# A Minibinder for an Iron Complex Transport System Substrate-Binding Protein

The target is the iron complex transport system substrate-binding protein from Actinomycetes, possibly a single domain of it.

Target sequence: MGTGDKRTAAVLYPTVGGGVTYAYGSTSMAHPQLEAAGFTNVFAESKERVFEVTLEELLGRNPDVLILLYSDGDPKAVEQAVTSLPGTEKLKAVASGNVLPQLFNFTEPPSPLSVDGLEKIVTRFQAPA

Starting minibinder: SDDYEEEFKKASKKDPKKVKEFKKALEKAMKKAEKVKDPKLRRILRRAFRAIFKAFLKFLLLQ

In silico complex, binder last:
């Protein structure tokens, strides 16, 4: 067995209004950022940097944590775009409130901002209770 | 360690400004992490920052 203390996560780019949602695989900078934060990326086996994902696929993976990327606007609107959809309440991350909206530039591009993005993820999810 | 020195040198030759900017952001984050009182969180942050630097160098060299 691997470690029992390593939670799973996914990085998603949802569309406000219920459109297409994207996920990020092992060739995205999001992948090593999740691993550096101490998570297993539920989409690590995907060779694609970014790809469309359905709720059914997401439920099958059922990550413990969701990082929700957005480029502008209100982070609460992005979070609500996911948590208000019927069926998402069955996701462990949604049911437990382990959902973090994060600016796209803090996670996906390989830039200095990814350091700040990593700090936010670690501080949110690895801090003592 | 030694496995990152060669990659660092290659990345610095390819894009010195971007490597310098990333390293500066990393050093600032490391100094901030040293002030974290909880030793477990401090260790996790420092390990995470070293890991993301490795990933950044790798992605930069693939460009």
């Amino acid at each position: 067995m691997g470690t029992g203390d390593k939670r799973t996560a996914a990085v998603l780019y949802p569309t406000v209004g219920g459109g297409v949602t994207y996920a990020y695989g092992s060739t995205s900078m999001a992948h090593p950022q999740l691993e550096a934060a101490g998570f297993t990326n539920v989409f690590a086996e995907s060779k694609e940097r970014v790809f469309e994902v359905t709720l059914e696929e997401l439920l099958g993976r059922n990550p413990d944590v969701l990082i929700l990327l957005y480029s502008d606007g209100d982070p609460k609107a992005v979070e609500q775009a996911v948590t208000s959809l019927p069926g998402t309440e069955k996701l462990k991350a949604v049911a437990s409130g382990n959902v973090l909206p994060q600016l796209f530039n803090f996670t996906e591009p390989p830039s200095p901002l990814s350091v700040d993005g990593l700090e936010k993820i670690v501080t949110r999810f690895q801090a003592p209770a | 360690s030694d496995d990152y020195e060669e990659e660092f040198k290659k990345a610095s030759k390819k894009d010195p400004k971007k490597v310098k900017e990333f390293k500066k952001a990393l050093e600032k984050a490391m100094k901030k992490a040293e002030k974290v009182k909880d030793p477990k969180l401090r260790r996790i942050l420092r390990r995470a920052f070293r890991a993301i630097f490795k990933a950044f160098l790798k992605f930069l060299l693939l460009q």

The structures and the direction of every binding change below were computed, and no measurement has confirmed them.

## 1. F22M, A25E, L41K and A48L

The first candidate changes the starting design, which is the first incumbent, at Phe22 and Ala25 in binder helix 2 and at Leu41 and Ala48 in binder helix 3. The mutations are predicted to weaken binding severely, and the incumbent stays. In the incumbent, Phe22 touches the target's Ser111, Pro112 and Val115, Ala25 meets Pro112, Leu41 lies against Gln126 and Ala127, and Ala48 sits on Leu118. The model cannot place the new binder reliably, so its contacts are unknown. One plausible factor is the charge that A25E and L41K bring to nonpolar positions, though the four mutations cannot be separated.

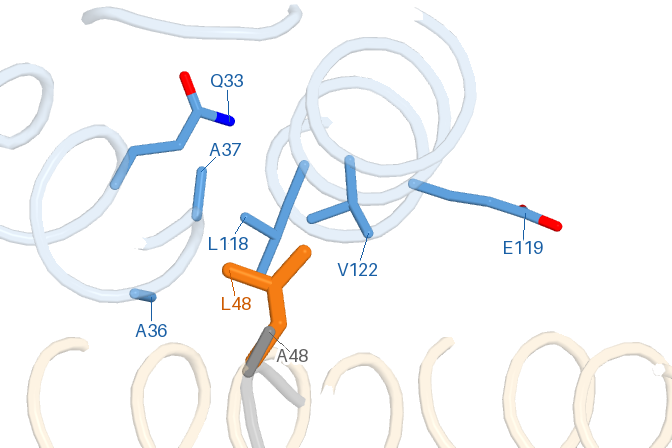
Close-up of A48L laid onto the earlier design's pose, with the old side chain in gray, the new one in orange and the target's Gln33, Ala36, Ala37, Leu118, Glu119 and Val122 in blue. In every panel, a dashed line is a polar contact in that particular model; some don't hold up in repeat predictions, and the text doesn't count them.

## 2. F59H

This candidate carries a single mutation, at Phe59 in binder helix 3. The modelled interface deteriorates, and the incumbent is retained. Phe59 contacts the target's Ser28, Met29 and Pro110. His59 keeps all three, adds Pro32, and its side chain hydrogen-bonds to the backbone of Thr27 and Ser28. The contacts alone therefore do not explain the loss. Histidine is smaller and more polar than phenylalanine, and in this setting the new hydrogen bonds may not repay the lost hydrophobic surface.

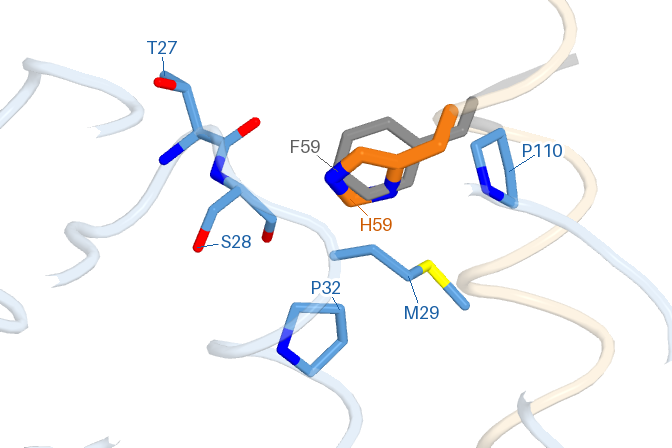
Close-up of F59H with the target's Thr27, Ser28, Met29, Pro32 and Pro110.

## 3. I52G

Here Ile52, in binder helix 3, becomes glycine. The change is expected to hurt binding badly, and the incumbent remains. Ile52 lies against the target's Met29, Gln33 and Leu118, whereas Gly52 only grazes Ala36 and Leu118. Nearby, binder Phe22 picks up Pro110, and Phe56 trades Pro110 for Met29. Because this mutation stands alone, the loss belongs to it. The likely reason is simple: glycine has no side chain with which to fill the space that isoleucine occupied.

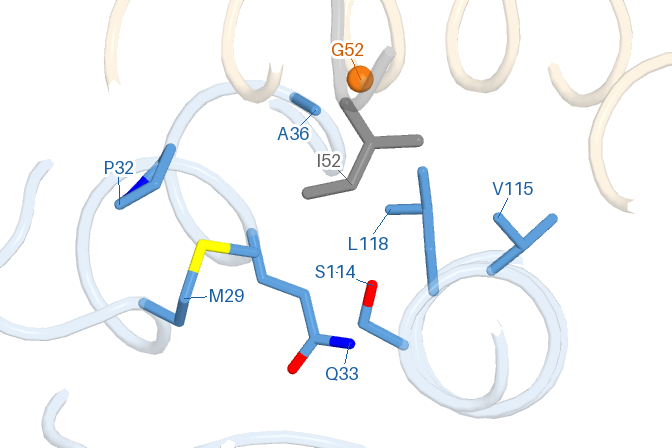
Close-up of I52G with the target's Met29, Pro32, Gln33, Ala36, Ser114, Val115 and Leu118.

## 4. A25Y, F49K, I52W and A55H

Four mutations arrive together: A25Y in binder helix 2, and F49K, I52W and A55H in binder helix 3. The modelled interface deteriorates sharply, so none is carried forward. Tyr25 still touches the target's Pro112, and His55 still touches Pro32, as the alanines did. Lys49 forms a salt bridge with Glu119 but gives up Leu118, which Phe49 had covered along with Val115 and Glu119. Trp52 leaves Met29 and Gln33 for Pro112, Ser114 and Val115, keeps Leu118, and hydrogen-bonds to Ser114. Binder Phe22 loses Val115, and Phe56 loses Pro110. The bulk of tryptophan may displace its neighbours, but no single mutation can be blamed.

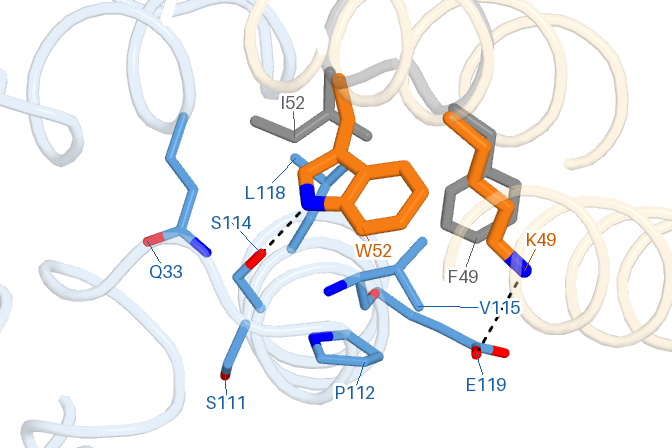
Close-up of I52W and F49K with the target's Gln33, Ser111, Pro112, Ser114, Val115, Leu118 and Glu119.

## 5. E21D, A25L, K32N and F49I

This candidate alters Glu21, Ala25 and Lys32 in binder helix 2 and Phe49 in binder helix 3. It is predicted to bind far more weakly, and the incumbent holds its place. Residue 21 has only slight contact with the target's Pro112 before and after, and Leu25 keeps Ala25's contact with the same proline. The larger differences lie elsewhere. Lys32 makes a salt bridge with Glu119, while Asn32 has no lasting contact. Phe49 covers Val115, Leu118 and Glu119, while Ile49 merely brushes the last two. Binder Leu45 also loses Glu119. Losing a positive charge and an aromatic ring together probably contributes, in proportions that remain unknown.

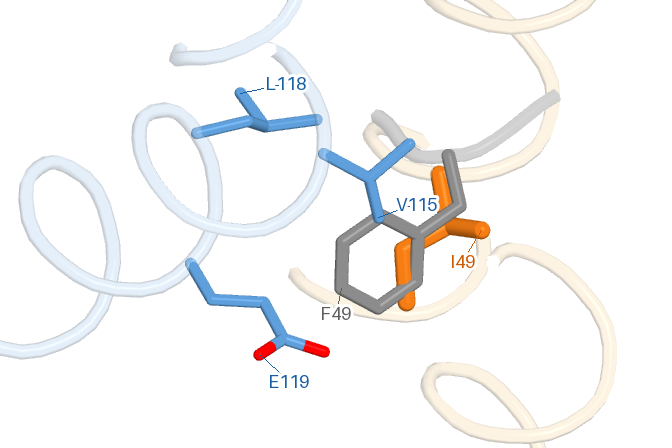
Close-up of F49I with the target's Val115, Leu118 and Glu119.

## 6. F22V, K32I, L41V and F59W

Two mutations fall in binder helix 2, F22V and K32I, and two in binder helix 3, L41V and F59W. Together they are expected to hurt binding greatly, and the incumbent is unchanged. The residues replaced are Phe22, on the target's Ser111, Pro112 and Val115; Lys32, paired with Glu119; Leu41, on Gln126 and Ala127; and Phe59, on Ser28, Met29 and Pro110. No trustworthy placement emerges for the new binder, so the new contacts cannot be read. K32I does remove the positive charge facing Glu119, which may be part of the cause.

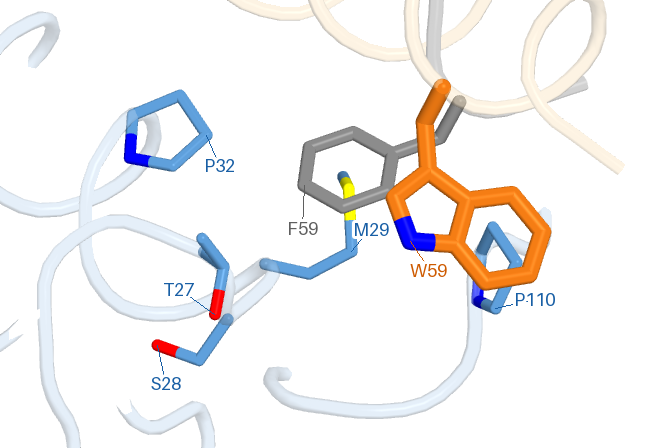
Close-up of F59W with the target's Thr27, Ser28, Met29, Pro32 and Pro110.

## 7. L41F, L45F, I52E and F59N

All four mutations lie in binder helix 3. The modelled interface deteriorates by a wide margin, and the incumbent goes on. Before the change, Leu41 contacts the target's Gln126 and Ala127, Leu45 contacts Glu119 and Val122, Ile52 contacts Met29, Gln33 and Leu118, and Phe59 contacts Ser28, Met29 and Pro110. Afterwards the model is unsure where the binder sits. I52E puts a negative charge where a nonpolar side chain had met Met29 and Leu118, a plausible source of trouble, but the result does not say how L41F, L45F or F59N would fare alone.

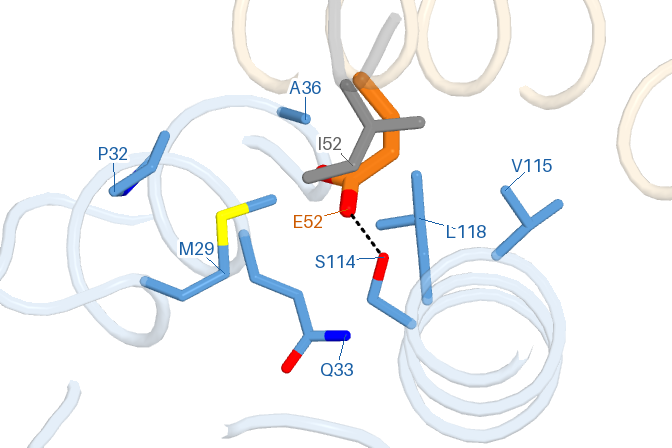
Close-up of I52E with the target's Met29, Pro32, Gln33, Ala36, Ser114, Val115 and Leu118.

## 8. E21A

Glu21, in binder helix 2, is replaced by alanine and nothing else changes. Predicted binding stays about level, and the incumbent is kept. Both Glu21 and Ala21 make only marginal contact with the target's Pro112. The side chain seems to contribute little here, which would explain why removing its charge and most of its length matters so little.

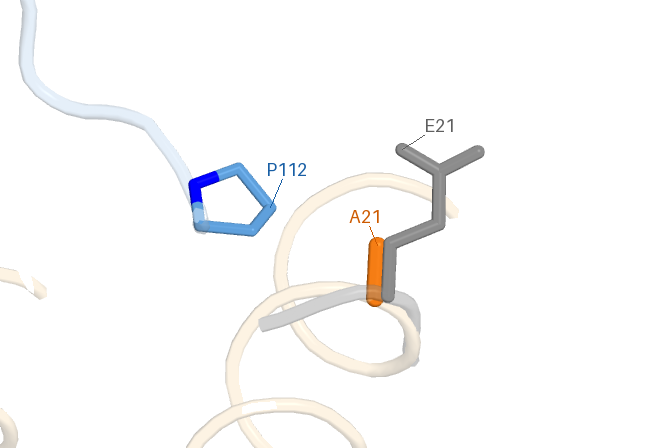
Close-up of E21A with the target's Pro112.

## 9. K18Q

Another lone mutation in binder helix 2 turns Lys18 into glutamine. The modelled interface is essentially unchanged in quality, so the incumbent stays. Lys18 has slight contact with the target's Pro110, and the side chain of Gln18 forms a hydrogen bond to that residue's backbone. The added bond brings no predicted gain, perhaps because the loss of lysine's charge offsets it.

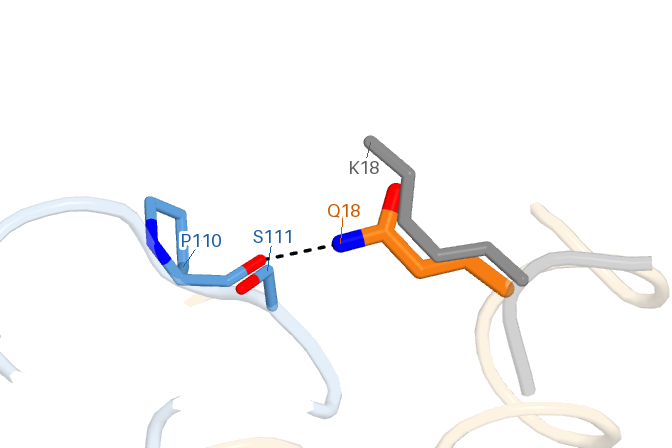
Close-up of K18Q with the target's Pro110 and Ser111.

## 10. K32R

Lys32, in binder helix 2, becomes arginine in this single-mutation candidate. It is predicted to strengthen binding and becomes the new incumbent, so Arg32 is carried forward. Lysine forms a salt bridge with the target's Glu119, while arginine forms salt bridges with both Asp116 and Glu119. Binder Phe59 loses its contact with Ser28, a change that evidently does not cancel the predicted gain. The inference is one of charge: a positive side chain that engages two acidic residues suits this spot better than one that engages a single acid.

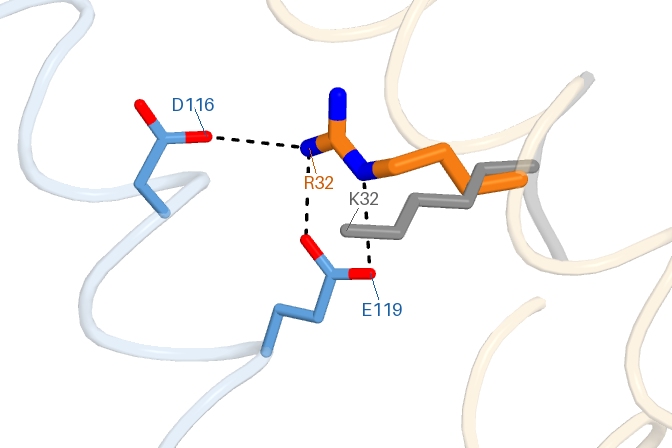
Close-up of K32R with the target's Asp116 and Glu119.

## 11. A25G, L26F, L41M and L45I

Built on the Arg32 incumbent, this candidate changes Ala25 and Leu26 in binder helix 2 and Leu41 and Leu45 in binder helix 3. The mutations are expected to hurt binding heavily, and the incumbent survives. Ala25 touches the target's Pro112 and Val115, but Gly25 only skims Pro112. Leu26 has slight contact with Val115, and Phe26 has none that lasts. Met41 extends Leu41's contacts with Gln126 and Ala127 to Val122, Thr123 and Pro128. Leu45 rests on Glu119 and Val122, while Ile45 has faint contact with Val122 and Thr123. The wider reach at position 41 evidently does not compensate for the rest, where smaller or differently shaped nonpolar side chains may fit less well.

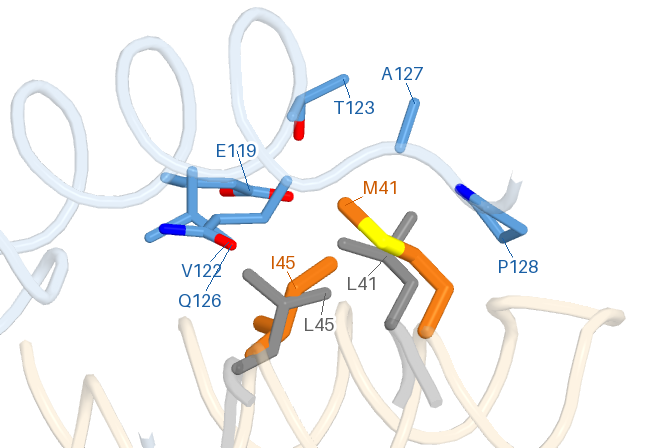
Close-up of L41M and L45I with the target's Glu119, Val122, Thr123, Gln126, Ala127 and Pro128.

## 12. L41W, L45R, A48F and F56R

This set lies wholly in binder helix 3. The modelled interface deteriorates drastically, and the incumbent is not replaced. Leu41 had met the target's Gln126 and Ala127, Leu45 had met Glu119 and Val122, Ala48 had met Ala36 and Leu118, and Phe56 had met Pro110. With the mutations, the binder's position is no longer predicted with confidence. A48F sets a large ring where a small methyl group had fitted, and that crowding may matter, as may the two added charges.

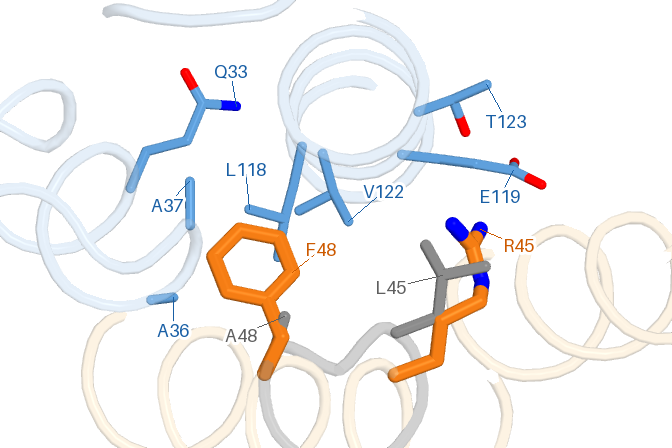
Close-up of A48F and L45R laid onto the earlier design's pose, with the target's Gln33, Ala36, Ala37, Leu118, Glu119, Val122 and Thr123.

## 13. K18L, L26V, R32P and L41K

Three mutations in binder helix 2, K18L, L26V and R32P, join L41K in binder helix 3. This candidate is predicted to bind less well, and Arg32 remains in the incumbent. Leu18 moves from faint contact with the target's Pro110 to fuller contact with Pro112, and Val26 grazes Val115 just as Leu26 did. Pro32 loses the salt bridges to Asp116 and Glu119. Lys41 keeps Ala127, hydrogen-bonding to its backbone, but drops Gln126. Binder Leu45 loses Glu119, while Phe22, Ile52 and Phe59 gain Met29, Ala36 and Ser28 respectively. The missing charge pairing at position 32 is a reasonable suspect, though not an isolated one.

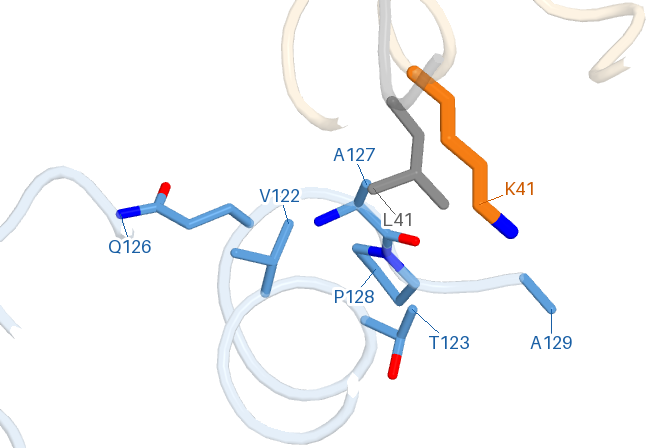
Close-up of L41K with the target's Val122, Thr123, Gln126, Ala127, Pro128 and Ala129.

## 14. A25L, L45S, A48V and F49L

Ala25 in binder helix 2 and Leu45, Ala48 and Phe49 in binder helix 3 all change here. Binding is predicted to weaken severely, and the incumbent is retained. The whole pose shifts. Leu25 touches the target's Ser111 and Pro112 rather than Pro112 and Val115. Ser45 leaves Glu119 and Val122 for slight contact with Val115 and Leu118. Val48 exchanges Ala36 for Pro32 and keeps Leu118, and Leu49 retains only Val115. Binder Phe22 loses Ser111, Pro112 and Val115, whereas Ala29 gains Pro112 and Arg32 gains Pro112 and Val115. Less nonpolar surface at positions 45 and 49 may contribute to the shift.

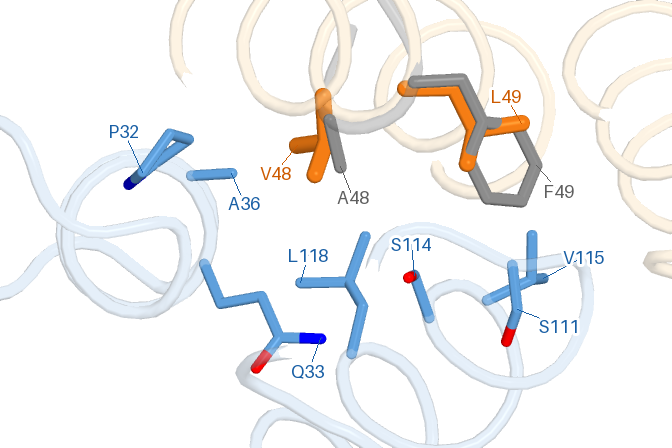
Close-up of A48V and F49L, the old binder laid onto the new pose, with the target's Pro32, Gln33, Ala36, Ser111, Ser114, Val115 and Leu118.

## 15. E21L, F22L, D38E and I52F

The mutations span binder helix 2 (E21L, F22L), a binder loop (D38E) and binder helix 3 (I52F). The modelled interface comes out about even, so the incumbent is not displaced. Leu21 makes firmer contact with the target's Pro112, while Leu22 keeps only light contact with Pro112 and Val115. Glu38 stays on Pro128, as Asp38 did. Phe52 holds Met29, Gln33 and Leu118 and adds Pro32, Ala36, Ser114 and Val115. Elsewhere, binder Ala51 and Ala55 lose Ala36 and Pro32. The larger ring at position 52 may offset the loss at position 22, leaving no net gain.

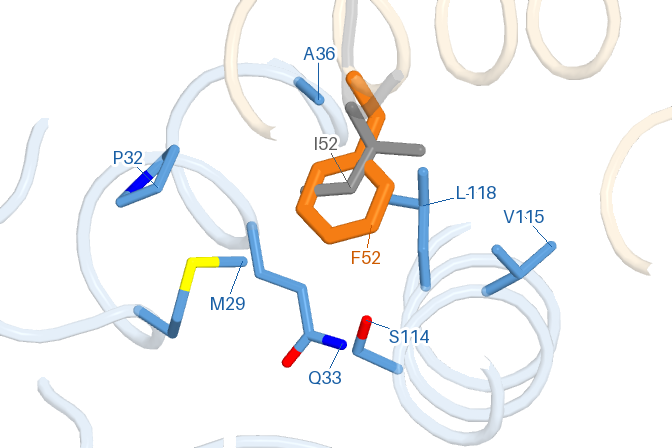
Close-up of I52F with the target's Met29, Pro32, Gln33, Ala36, Ser114, Val115 and Leu118.

## 16. L26V, L41F, A55G and F59H

One mutation sits in binder helix 2, L26V, and three in binder helix 3: L41F, A55G and F59H. The set is predicted to strengthen binding, and all four mutations join Arg32 in the new incumbent. Val26 has the same slight contact with the target's Val115 as Leu26. Phe41 keeps Gln126 and Ala127 and adds Val122, Thr123 and Pro128. Gly55 has less contact with Pro32 than Ala55. His59 retains Met29 and Pro110, adds Ser28, and hydrogen-bonds through its side chain to the backbone of Thr27. Binder Phe22 trades Pro112 for Met29, Ile44 gains Thr3, Ile52 gains Ala36, and Leu45 loses Glu119. Phe41's larger nonpolar surface is a likely contributor, but the gain belongs to the set.

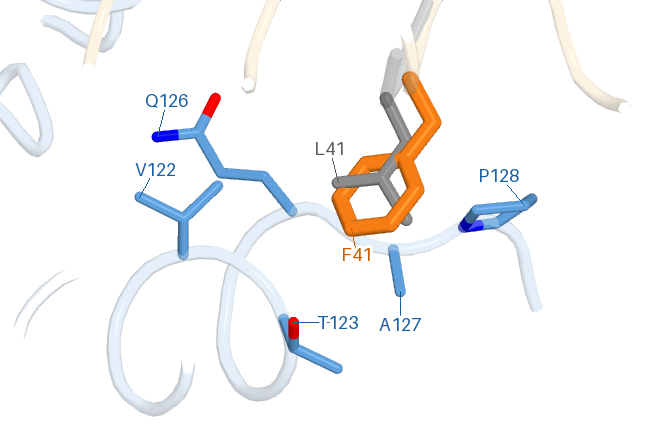
Close-up of L41F with the target's Val122, Thr123, Gln126, Ala127 and Pro128.

## 17. V26M, I44T, R47N and F49Y

This candidate mutates Val26 in binder helix 2 and Ile44, Arg47 and Phe49 in binder helix 3. Predicted binding holds roughly steady, and the incumbent stands. Met26 still only grazes the target's Val115. Thr44 keeps Gln126 but loses Thr3, and Asn47 swaps Arg47's contact with Gly2 for a faint one with Met1. Tyr49 preserves Val115, Leu118 and Glu119 and adds a hydrogen bond to Glu119. Binder Phe22 and Ile52 each gain Ser114. Tyrosine keeps the aromatic ring, and its extra bond may balance the small losses at positions 44 and 47.

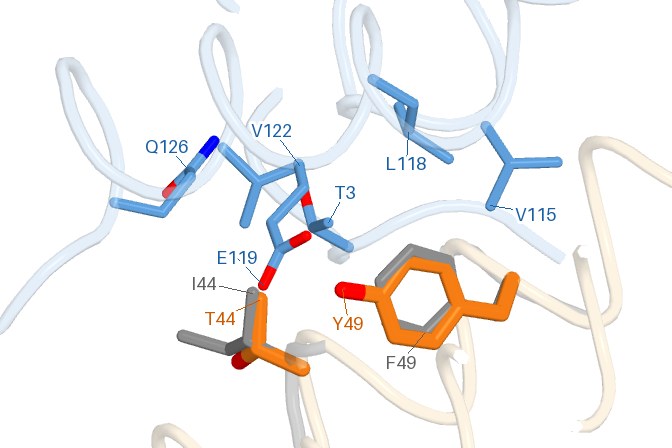
Close-up of F49Y and I44T with the target's Thr3, Val115, Leu118, Glu119, Val122 and Gln126.

## The best design

The best predicted design is candidate 16, which differs from the starting minibinder by L26V, K32R, L41F, A55G and F59H.

Final minibinder: SDDYEEEFKKASKKDPKKVKEFKKAVEKAMKRAEKVKDPKFRRILRRAFRAIFKGFLKHLLLQ

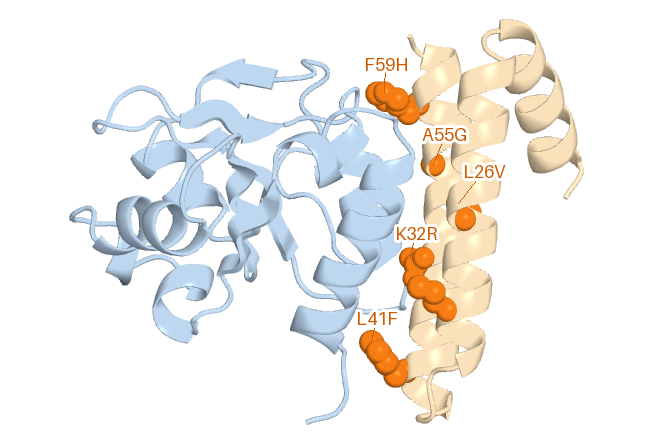
The whole final complex, with the target in pale blue, the binder in pale orange and the side chains that differ from the start as orange spheres.

## What this target wants from a binder

The predictions favor a mostly nonpolar binder surface with a positive charge at one well-defined place. That place is position 32, where arginine faces the target's Asp116 and Glu119. K32R is the clearest gain because it was tested alone, and every candidate that put an uncharged residue there fared worse, though always alongside other mutations.

Position 52 needs a side chain with nonpolar bulk against Met29 and Leu118. Glycine alone is heavily penalized. Phenylalanine appears in a set that breaks even, while tryptophan and glutamate appear only in sets that fail. At position 49 an aromatic ring is the safer choice: tyrosine is tolerated within its set, whereas lysine, isoleucine and leucine all accompany large losses.

Position 41, beside Gln126 and Ala127, can use a phenylalanine, but the same residue also occurs in a failed set, so its benefit depends on context or on its companions. Position 59 is similar. Histidine hurts alone in the starting design, yet belongs to the best one.

Leucine at position 45 and alanine at positions 25 and 48 are best left alone, since every set that changes them is predicted to do worse, although none isolates them. Positions 18 and 21 offer little leverage: K18Q and E21A alone leave the prediction almost unmoved. What the predictions advise against most clearly is emptying position 52; removing the positive charge at position 32 and placing charges among the nonpolar contacts of helix 3 also look unwise, with less certainty.